# Fitting a helical minibinder to a hemerythrin-like domain

The chemical problem at this site is that one binder must cover two kinds of surface: a stretch of nonpolar side chains and, further along the same helices, a cluster of charged and polar ones. The target is a hemerythrin-like domain-containing protein from a Rhodospirillales bacterium, and the binder is a 66-residue design that meets it with two helices. All structures and changes in binding described here are computed predictions, with nothing measured.

Target sequence: MTPSIDRYPFGSEPKHVPTFGVAAIEAEHRELQSHYRALLRALREGEGVTAFGLSFYSFLVHLRRHFHWEEDIMERTGFPDRTAHKSEHDKLMNDAGDFLSSVLNRFEKDDCSAVAKYFGYWLMVHVERHDKELAFFLDAPEHEPLLAAG

Starting binder: SISRKSLRKLFRVMETGLYDINVASNDKKLSSEEIDRDIMETHRDGMRKPYEIIREDKEEQEAAKQ

This is the structural model for those sequences.
Amino acid sequence: MTPSIDRYPFGSEPKHVPTFGVAAIEAEHRELQSHYRALLRALREGEGVTAFGLSFYSFLVHLRRHFHWEEDIMERTGFPDRTAHKSEHDKLMNDAGDFLSSVLNRFEKDDCSAVAKYFGYWLMVHVERHDKELAFFLDAPEHEPLLAAG
Amino acid sequence: SISRKSLRKLFRVMETGLYDINVASNDKKLSSEEIDRDIMETHRDGMRKPYEIIREDKEEQEAAKQ
């Protein structure tokens, strides 16, 4: 049975926003969405908290890698708000640690569903806002060689 | 069905792995390549250990049914 994408905001393909030549950003977001969809599959098809926990951990590792990729691009290009964006990333990853600790004390499926919704909503908002800001910045001609190299 | 003891162990391993990649990602002495490598090595090791814990728990539960 396919998970209901309407109930988990990051599980569907994003609506097309014009990319300003930044195919790598689009590919990274599709990759992250595939890991999030695997998490939703574990929530609906897995055997309880264990299946969700394994999938959640895998998702968080890939999320950290995705944030590192963004942070590296922002650093190499001199993106003006890079420190603030990294702070947002770090805050979410700290929240993830708190969720892992909280699950140690509970083991309820409703908690797993709430966690998945929290990250889905956060990512949908972050991708929409960040994608537009970074894409606009990277559209400047001097930044294309750095994106192609990296 | 997984025991409470084993589930605590499982999530503690994952919590430690997450902590380690967060620390590495903020280490100003590490290159971008070193950070990416640390994240990927943590993922590989972090998934192996959880599966071992689950297997051991099943073995313990089967032995206890005797």

Each candidate adds a mutation to the running best, initially the starting binder, and is compared with it.

## The middle of the interface

The first candidate puts valine in place of Leu18, a residue on binder helix 1 that nestles among the target's Leu60, Ala96 and Leu100. It is far inferior by the score and is dropped. No reliable bound arrangement emerges. Valine is probably too short for this nonpolar patch, and its branching next to the backbone suits a helix less well.

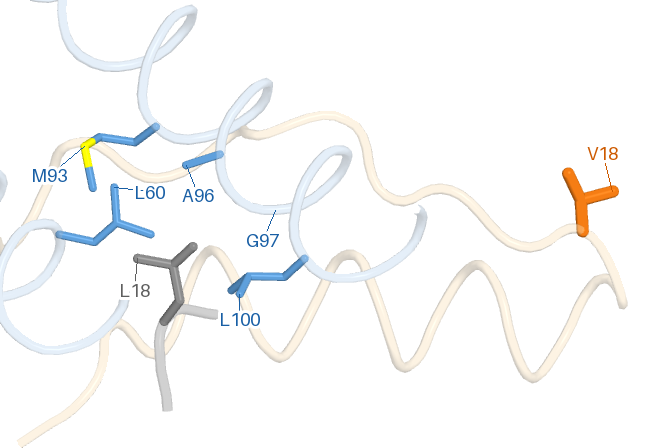
Valine (orange) in place of Leu18 (gray), overlaid on the earlier pose, with target Leu60, Met93, Ala96, Gly97 and Leu100 in blue. Dashes in these pictures mark polar contacts in a single prediction; some don't hold up in repeat predictions, and the text doesn't count them.

On helix 2, valine in place of Ile39 shortens a side chain lying against the target's Arg64 and Arg65. This is predicted to be severely damaging, so isoleucine stays. The valine meets target Val61 instead, and binder Ser32 loses its backbone hydrogen bond to target His68. Isoleucine's particular fit against the arginines may help position this end of the helix.

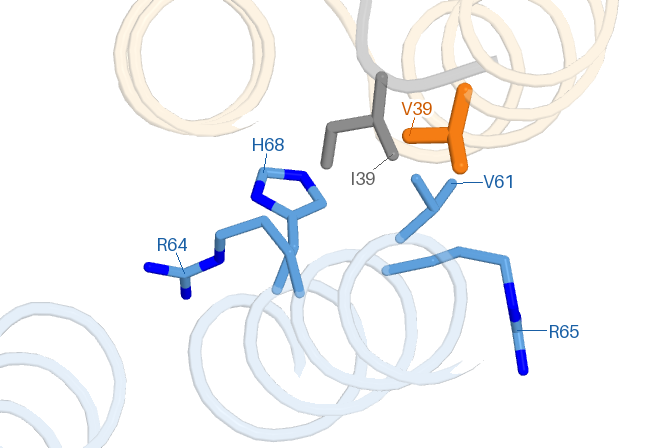
Valine in place of Ile39, with target Val61, Arg64, Arg65 and His68.

Next comes methionine in place of Asn22, a helix 1 residue that only grazes target Arg64 and Met93. The mutation is predicted to be tolerated, with no real gain, and is not kept. Methionine makes fuller contact with both residues, but the cost of ordering a flexible side chain may cancel the benefit.

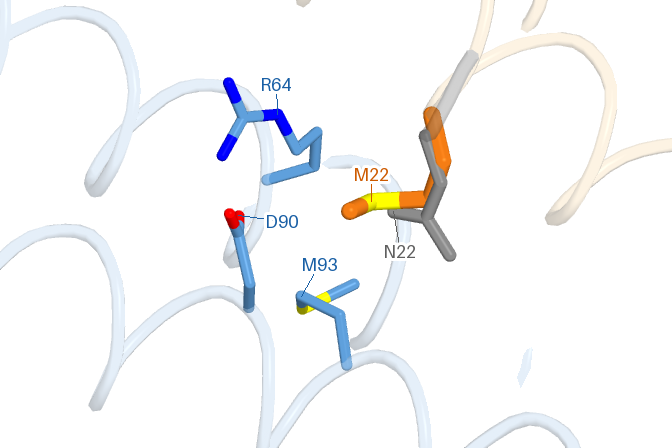
Methionine in place of Asn22, with target Arg64, Asp90 and Met93.

Alanine in place of Met14 trims a helix 1 side chain that covers target Gly53, Leu54 and Tyr57. By the score, the candidate is greatly inferior and is discarded. Alanine touches target Tyr57 and Leu100, and binder Leu7 picks up target Val49. Glycine leaves a hollow in a helix surface, and methionine plausibly fills the one at Gly53 as a methyl group cannot.

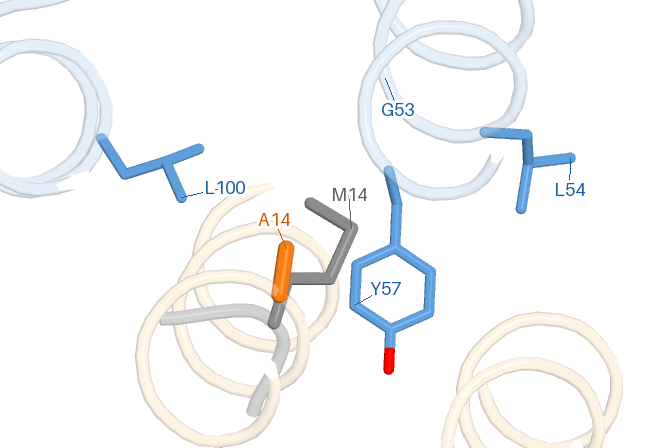
Alanine in place of Met14, with target Gly53, Leu54, Tyr57 and Leu100.

Valine in place of Asn22 revisits the binder's light contact with target Arg64 and Met93. The prediction is a strongly damaging change, and asparagine remains. The complex cannot be modelled with confidence. Since both asparagine and methionine are accommodated here, the likely trouble is valine's branching close to the helical backbone.

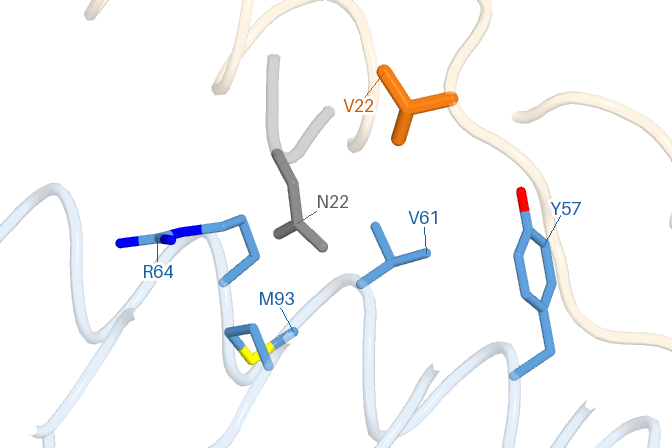
Valine in place of Asn22, overlaid on the earlier pose, with target Tyr57, Val61, Arg64 and Met93.

Lysine in place of Met47 brings a charge to a helix 2 position that rests on target Tyr57. This candidate is far inferior by the score and goes no further. Lysine gives up the ring contact and merely brushes target Ser58, presumably because its charged tip prefers water to the aromatic surface that suits methionine.

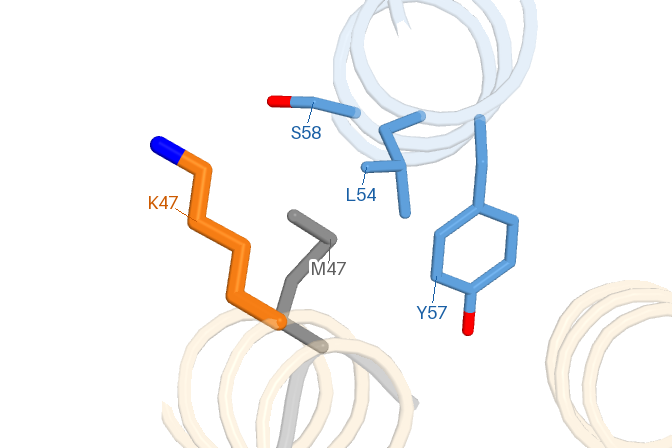
Lysine in place of Met47, with target Leu54, Tyr57 and Ser58.

## The amino terminus and the early turns of helix 1

In the binder's opening loop, arginine in place of Ile2 changes a residue in faint contact with target Thr50. It is predicted to be highly damaging and is rejected. Arginine finds no lasting partner. Binder Leu7 and Arg8 gain contacts with target Thr50 and Leu104, respectively, while binder Phe11 loses target Val49. Helix 1 may have shifted, though the contacts do not explain so large an effect.

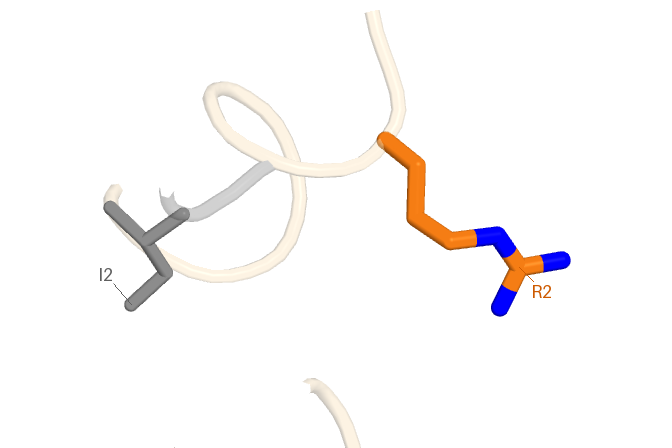
Arginine in place of Ile2, with the old binder overlaid on the new pose and no target residue near enough to draw.

Phenylalanine in place of Leu10 alters a helix 1 side chain that just reaches target Thr50 and Leu54. The candidate is superior by the score and becomes the running best. The ring lies against both residues, and binder Leu7 gains target Val49, although binder Ile54 loses target Thr50. The larger, flat side chain probably closes a gap that leucine leaves open.

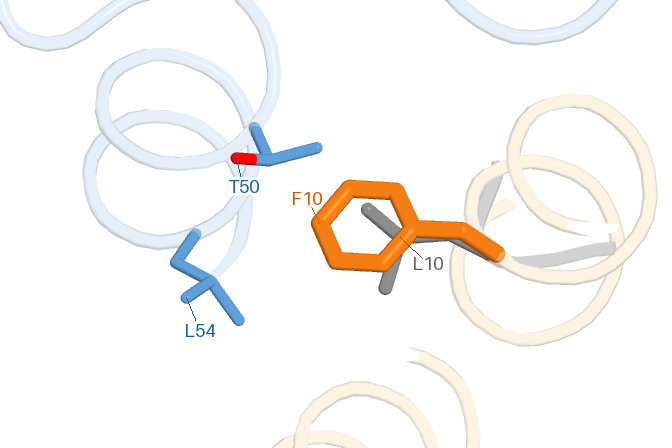
Phenylalanine in place of Leu10, with target Thr50 and Leu54.

With Phe10 carried forward, the binder receives proline in place of Met14, over target Gly53, Leu54 and Tyr57. The mutation is predicted to be very damaging and is not retained. No trustworthy bound structure results. Proline lacks both methionine's reach and a backbone amide hydrogen, so it likely disturbs the helix as well as the packing.

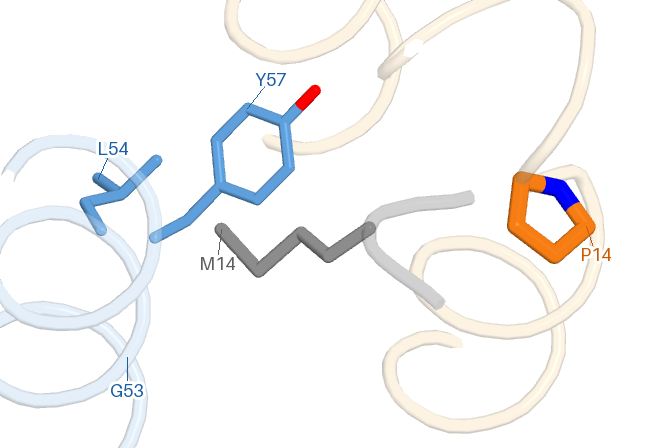
Proline in place of Met14, overlaid on the earlier pose, with target Gly53, Leu54 and Tyr57.

Methionine in place of Phe11 exchanges a binder ring seated among target Val49, Gly53, Leu100 and Leu104 for a flexible chain. The result is inferior by the score, so the ring stays. Methionine contacts target Leu104 and Asn105, while binder Leu7 loses target Val49 and binder Leu18 loses target Leu100. Spanning this patch seems to need the ring's breadth as well as its nonpolar character.

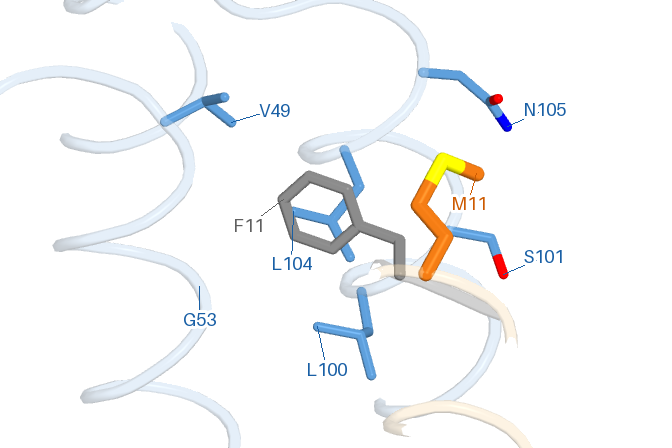
Methionine in place of Phe11, with target Val49, Gly53, Leu100, Ser101, Leu104 and Asn105.

Serine in place of Met14 sets a small polar group where the binder meets target Gly53, Leu54 and Tyr57. Far inferior by the score, this candidate is set aside. Its placement on the target is uncertain. Together with alanine and proline, it suggests that the position needs a long nonpolar side chain.

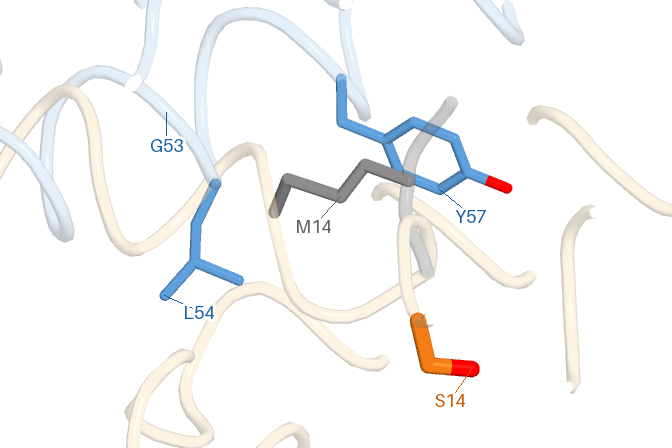
Serine in place of Met14, overlaid on the earlier pose, with target Gly53, Leu54 and Tyr57.

## The polar end of the site

Late in helix 1, serine in place of Asn26 changes the hydrogen-bond partner of target Lys86. This is predicted to be damaging, and the running best stands. Serine holds no steady contact, probably being too short to reach the lysine. Binder Ile39 also loses target Arg64, and binder Pro50 loses target Leu54.

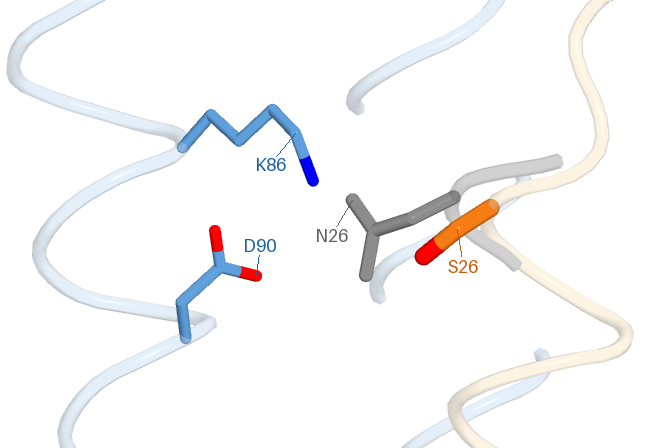
Serine in place of Asn26, with target Lys86 and Asp90.

Threonine in place of Ile39 introduces a hydroxyl where the binder leans on target Arg64 and Arg65. The candidate is inferior by the score and is dropped. Threonine only skims target Val61 and Arg65. Binder Met14 gains target Leu100, but the backbone hydrogen bond from binder Ser32 to target His68 disappears again, consistent with isoleucine's shape holding this region in place.

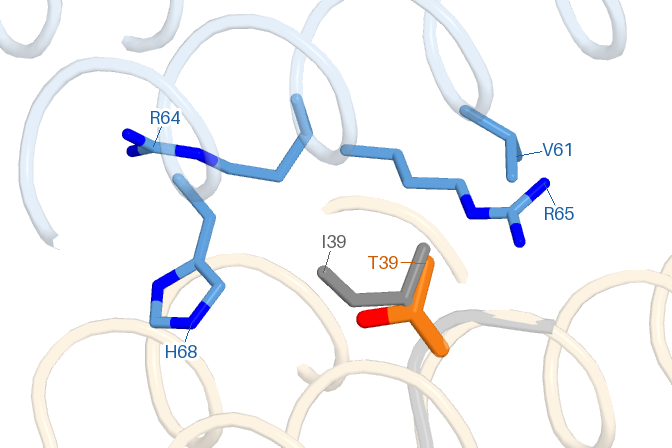
Threonine in place of Ile39, with target Val61, Arg64, Arg65 and His68.

Phenylalanine in place of Ile39 offers the same two target arginines a larger partner. It too is predicted to be damaging and is not adopted. The ring contacts both, plus target His68. Binder Ser25 gains a hydrogen bond to His68, and binder Met14 and Ile54 reach target Leu100 and Thr50, respectively. However, binder Ser32 loses its hydrogen bonds to His68, and binder Met40 leaves target Arg65. Larger and smaller replacements alike appear to unsettle the neighboring polar contacts.

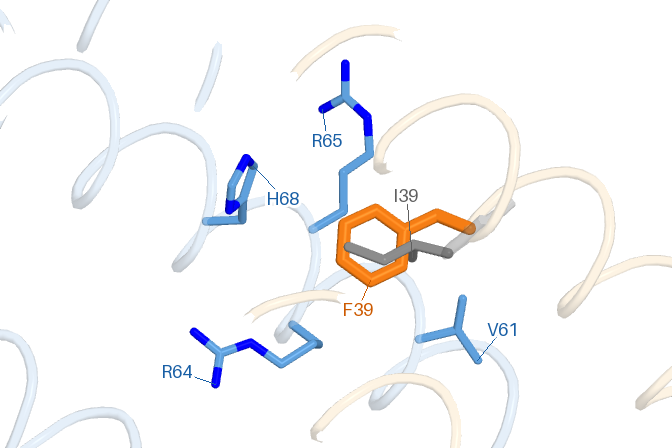
Phenylalanine in place of Ile39, with target Val61, Arg64, Arg65 and His68.

## Helix 2 near target Tyr57, and the rim of the site

Tyrosine in place of His43 swaps rings at a helix 2 position touching target Ser58, Val61 and His62. The two designs are about level by the score, and histidine is retained. Tyrosine contacts target Tyr57, Ser58 and Val61 and hydrogen-bonds to Ser58, while binder Leu7 and Met14 gain target Phe107 and Leu100, respectively. Losses may offset this: binder Ile39 leaves target Arg64, and binder Met47 and Pro50 leave target Leu54.

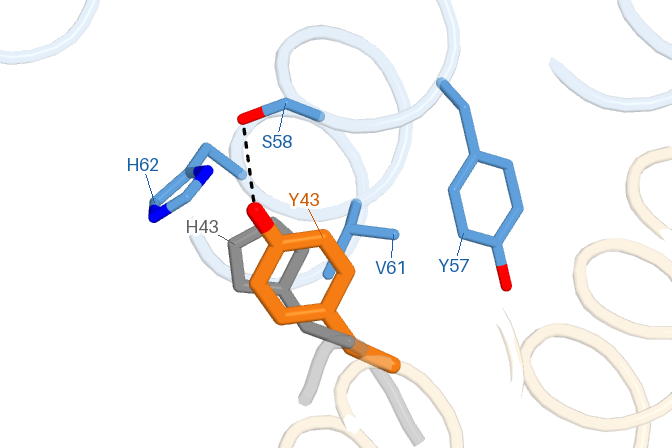
Tyrosine in place of His43, with target Tyr57, Ser58, Val61 and His62.

Next door, isoleucine in place of Thr42 changes a binder residue at the fringe of target Tyr57. It is predicted to be tolerated without advantage and is not carried forward. The contact stays marginal, perhaps because the position sits too far from the ring. Binder Ile54 gains target Thr50, while binder Ile39 loses target Arg64.

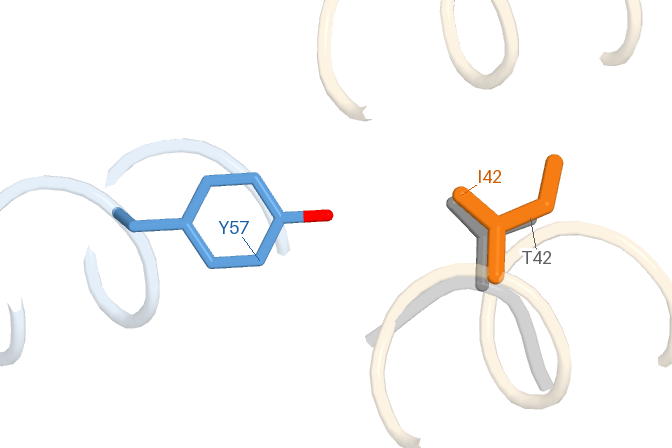
Isoleucine in place of Thr42, with target Tyr57.

Methionine in place of Pro50 alters a helix 2 residue that sits against target Leu54. The mutation is predicted to be advantageous and joins Phe10 in the running best. Methionine spans target Leu54 and Tyr57. Binder Met14 trades Leu54 for target Phe56 and Leu100, binder Ser25 gains a hydrogen bond to target Arg64, and binder Glu15 loses its packing against target Ser101. Longer reach and a more regular helix could both contribute, and this candidate cannot separate them.

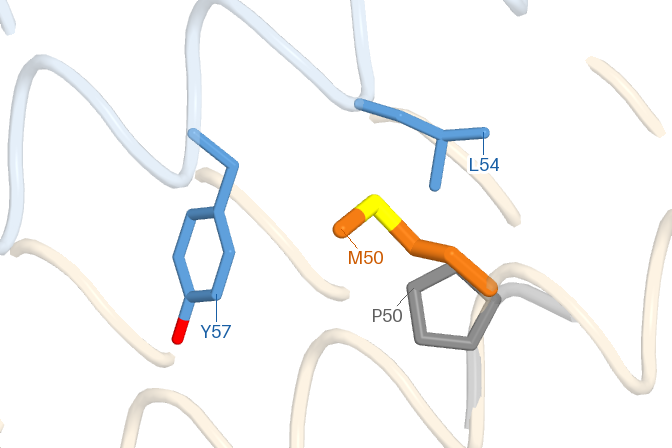
Methionine in place of Pro50, with target Leu54 and Tyr57.

At the rim, glutamine in place of Arg4 changes a helix 1 residue that hydrogen-bonds to the backbone of target Asn105. By the score, little changes, so arginine stays. Glutamine makes no persistent target contact, which suggests that this peripheral bond adds little to predicted binding.

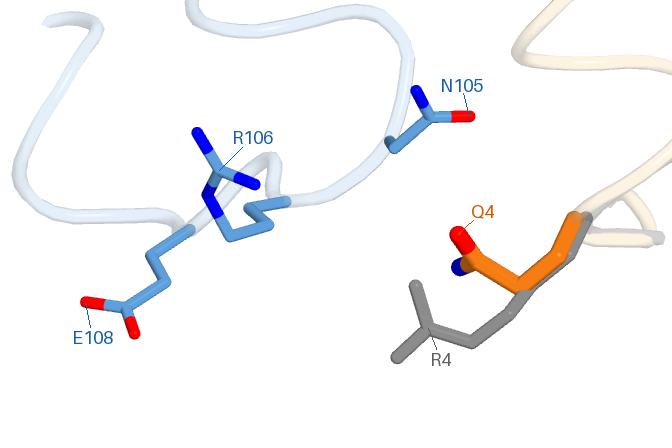
Glutamine in place of Arg4, with target Asn105, Arg106 and Glu108.

## The whole interface

The best design overall carries phenylalanine in place of Leu10 and methionine in place of Pro50. It is far superior to the start by the score, and its interface is modelled with confidence.

Final binder: SISRKSLRKFFRVMETGLYDINVASNDKKLSSEEIDRDIMETHRDGMRKMYEIIREDKEEQEAAKQ

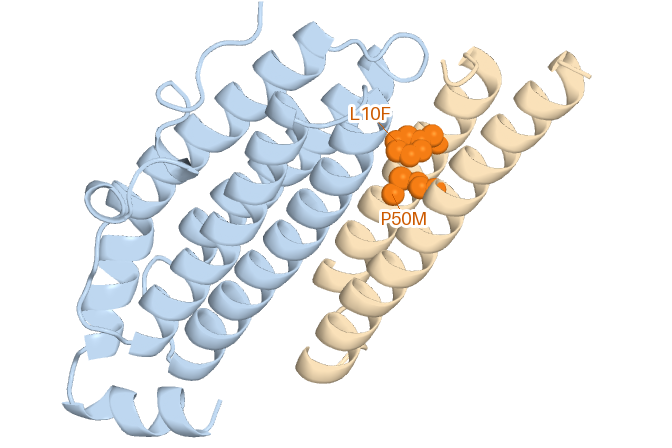
The final complex, with the target pale blue, the binder pale orange and the changed side chains, Phe10 and Met50, as orange spheres.

The predictions favor large nonpolar side chains over the target surface running from Val49 to Leu60 and across to Leu100. On binder helix 1, that means aromatic rings at 10 and 11, methionine at 14 and leucine at 18. On helix 2, it means methionines at 47 and 50, covering target Leu54 and Tyr57.

At the polar end, they favor an exact fit: binder Ile39 against target Arg64 and Arg65, and binder Asn26 within reach of target Lys86. The final model also keeps binder Ser32 hydrogen-bonded to target His68 and Asp72, and a salt bridge from binder Asp36 to target Arg65, though neither binder position is tested directly.

They disfavor small residues or proline at binder position 14, valine at 18 or 22, lysine at 47 and arginine at 2. Positions 4, 42 and 43 accept the replacements tried without benefit, as 22 accepts methionine. Added contact alone does not ensure better predicted binding: the gains here come from larger nonpolar residues beside target Leu54, with the hydrogen bonds at the polar end preserved.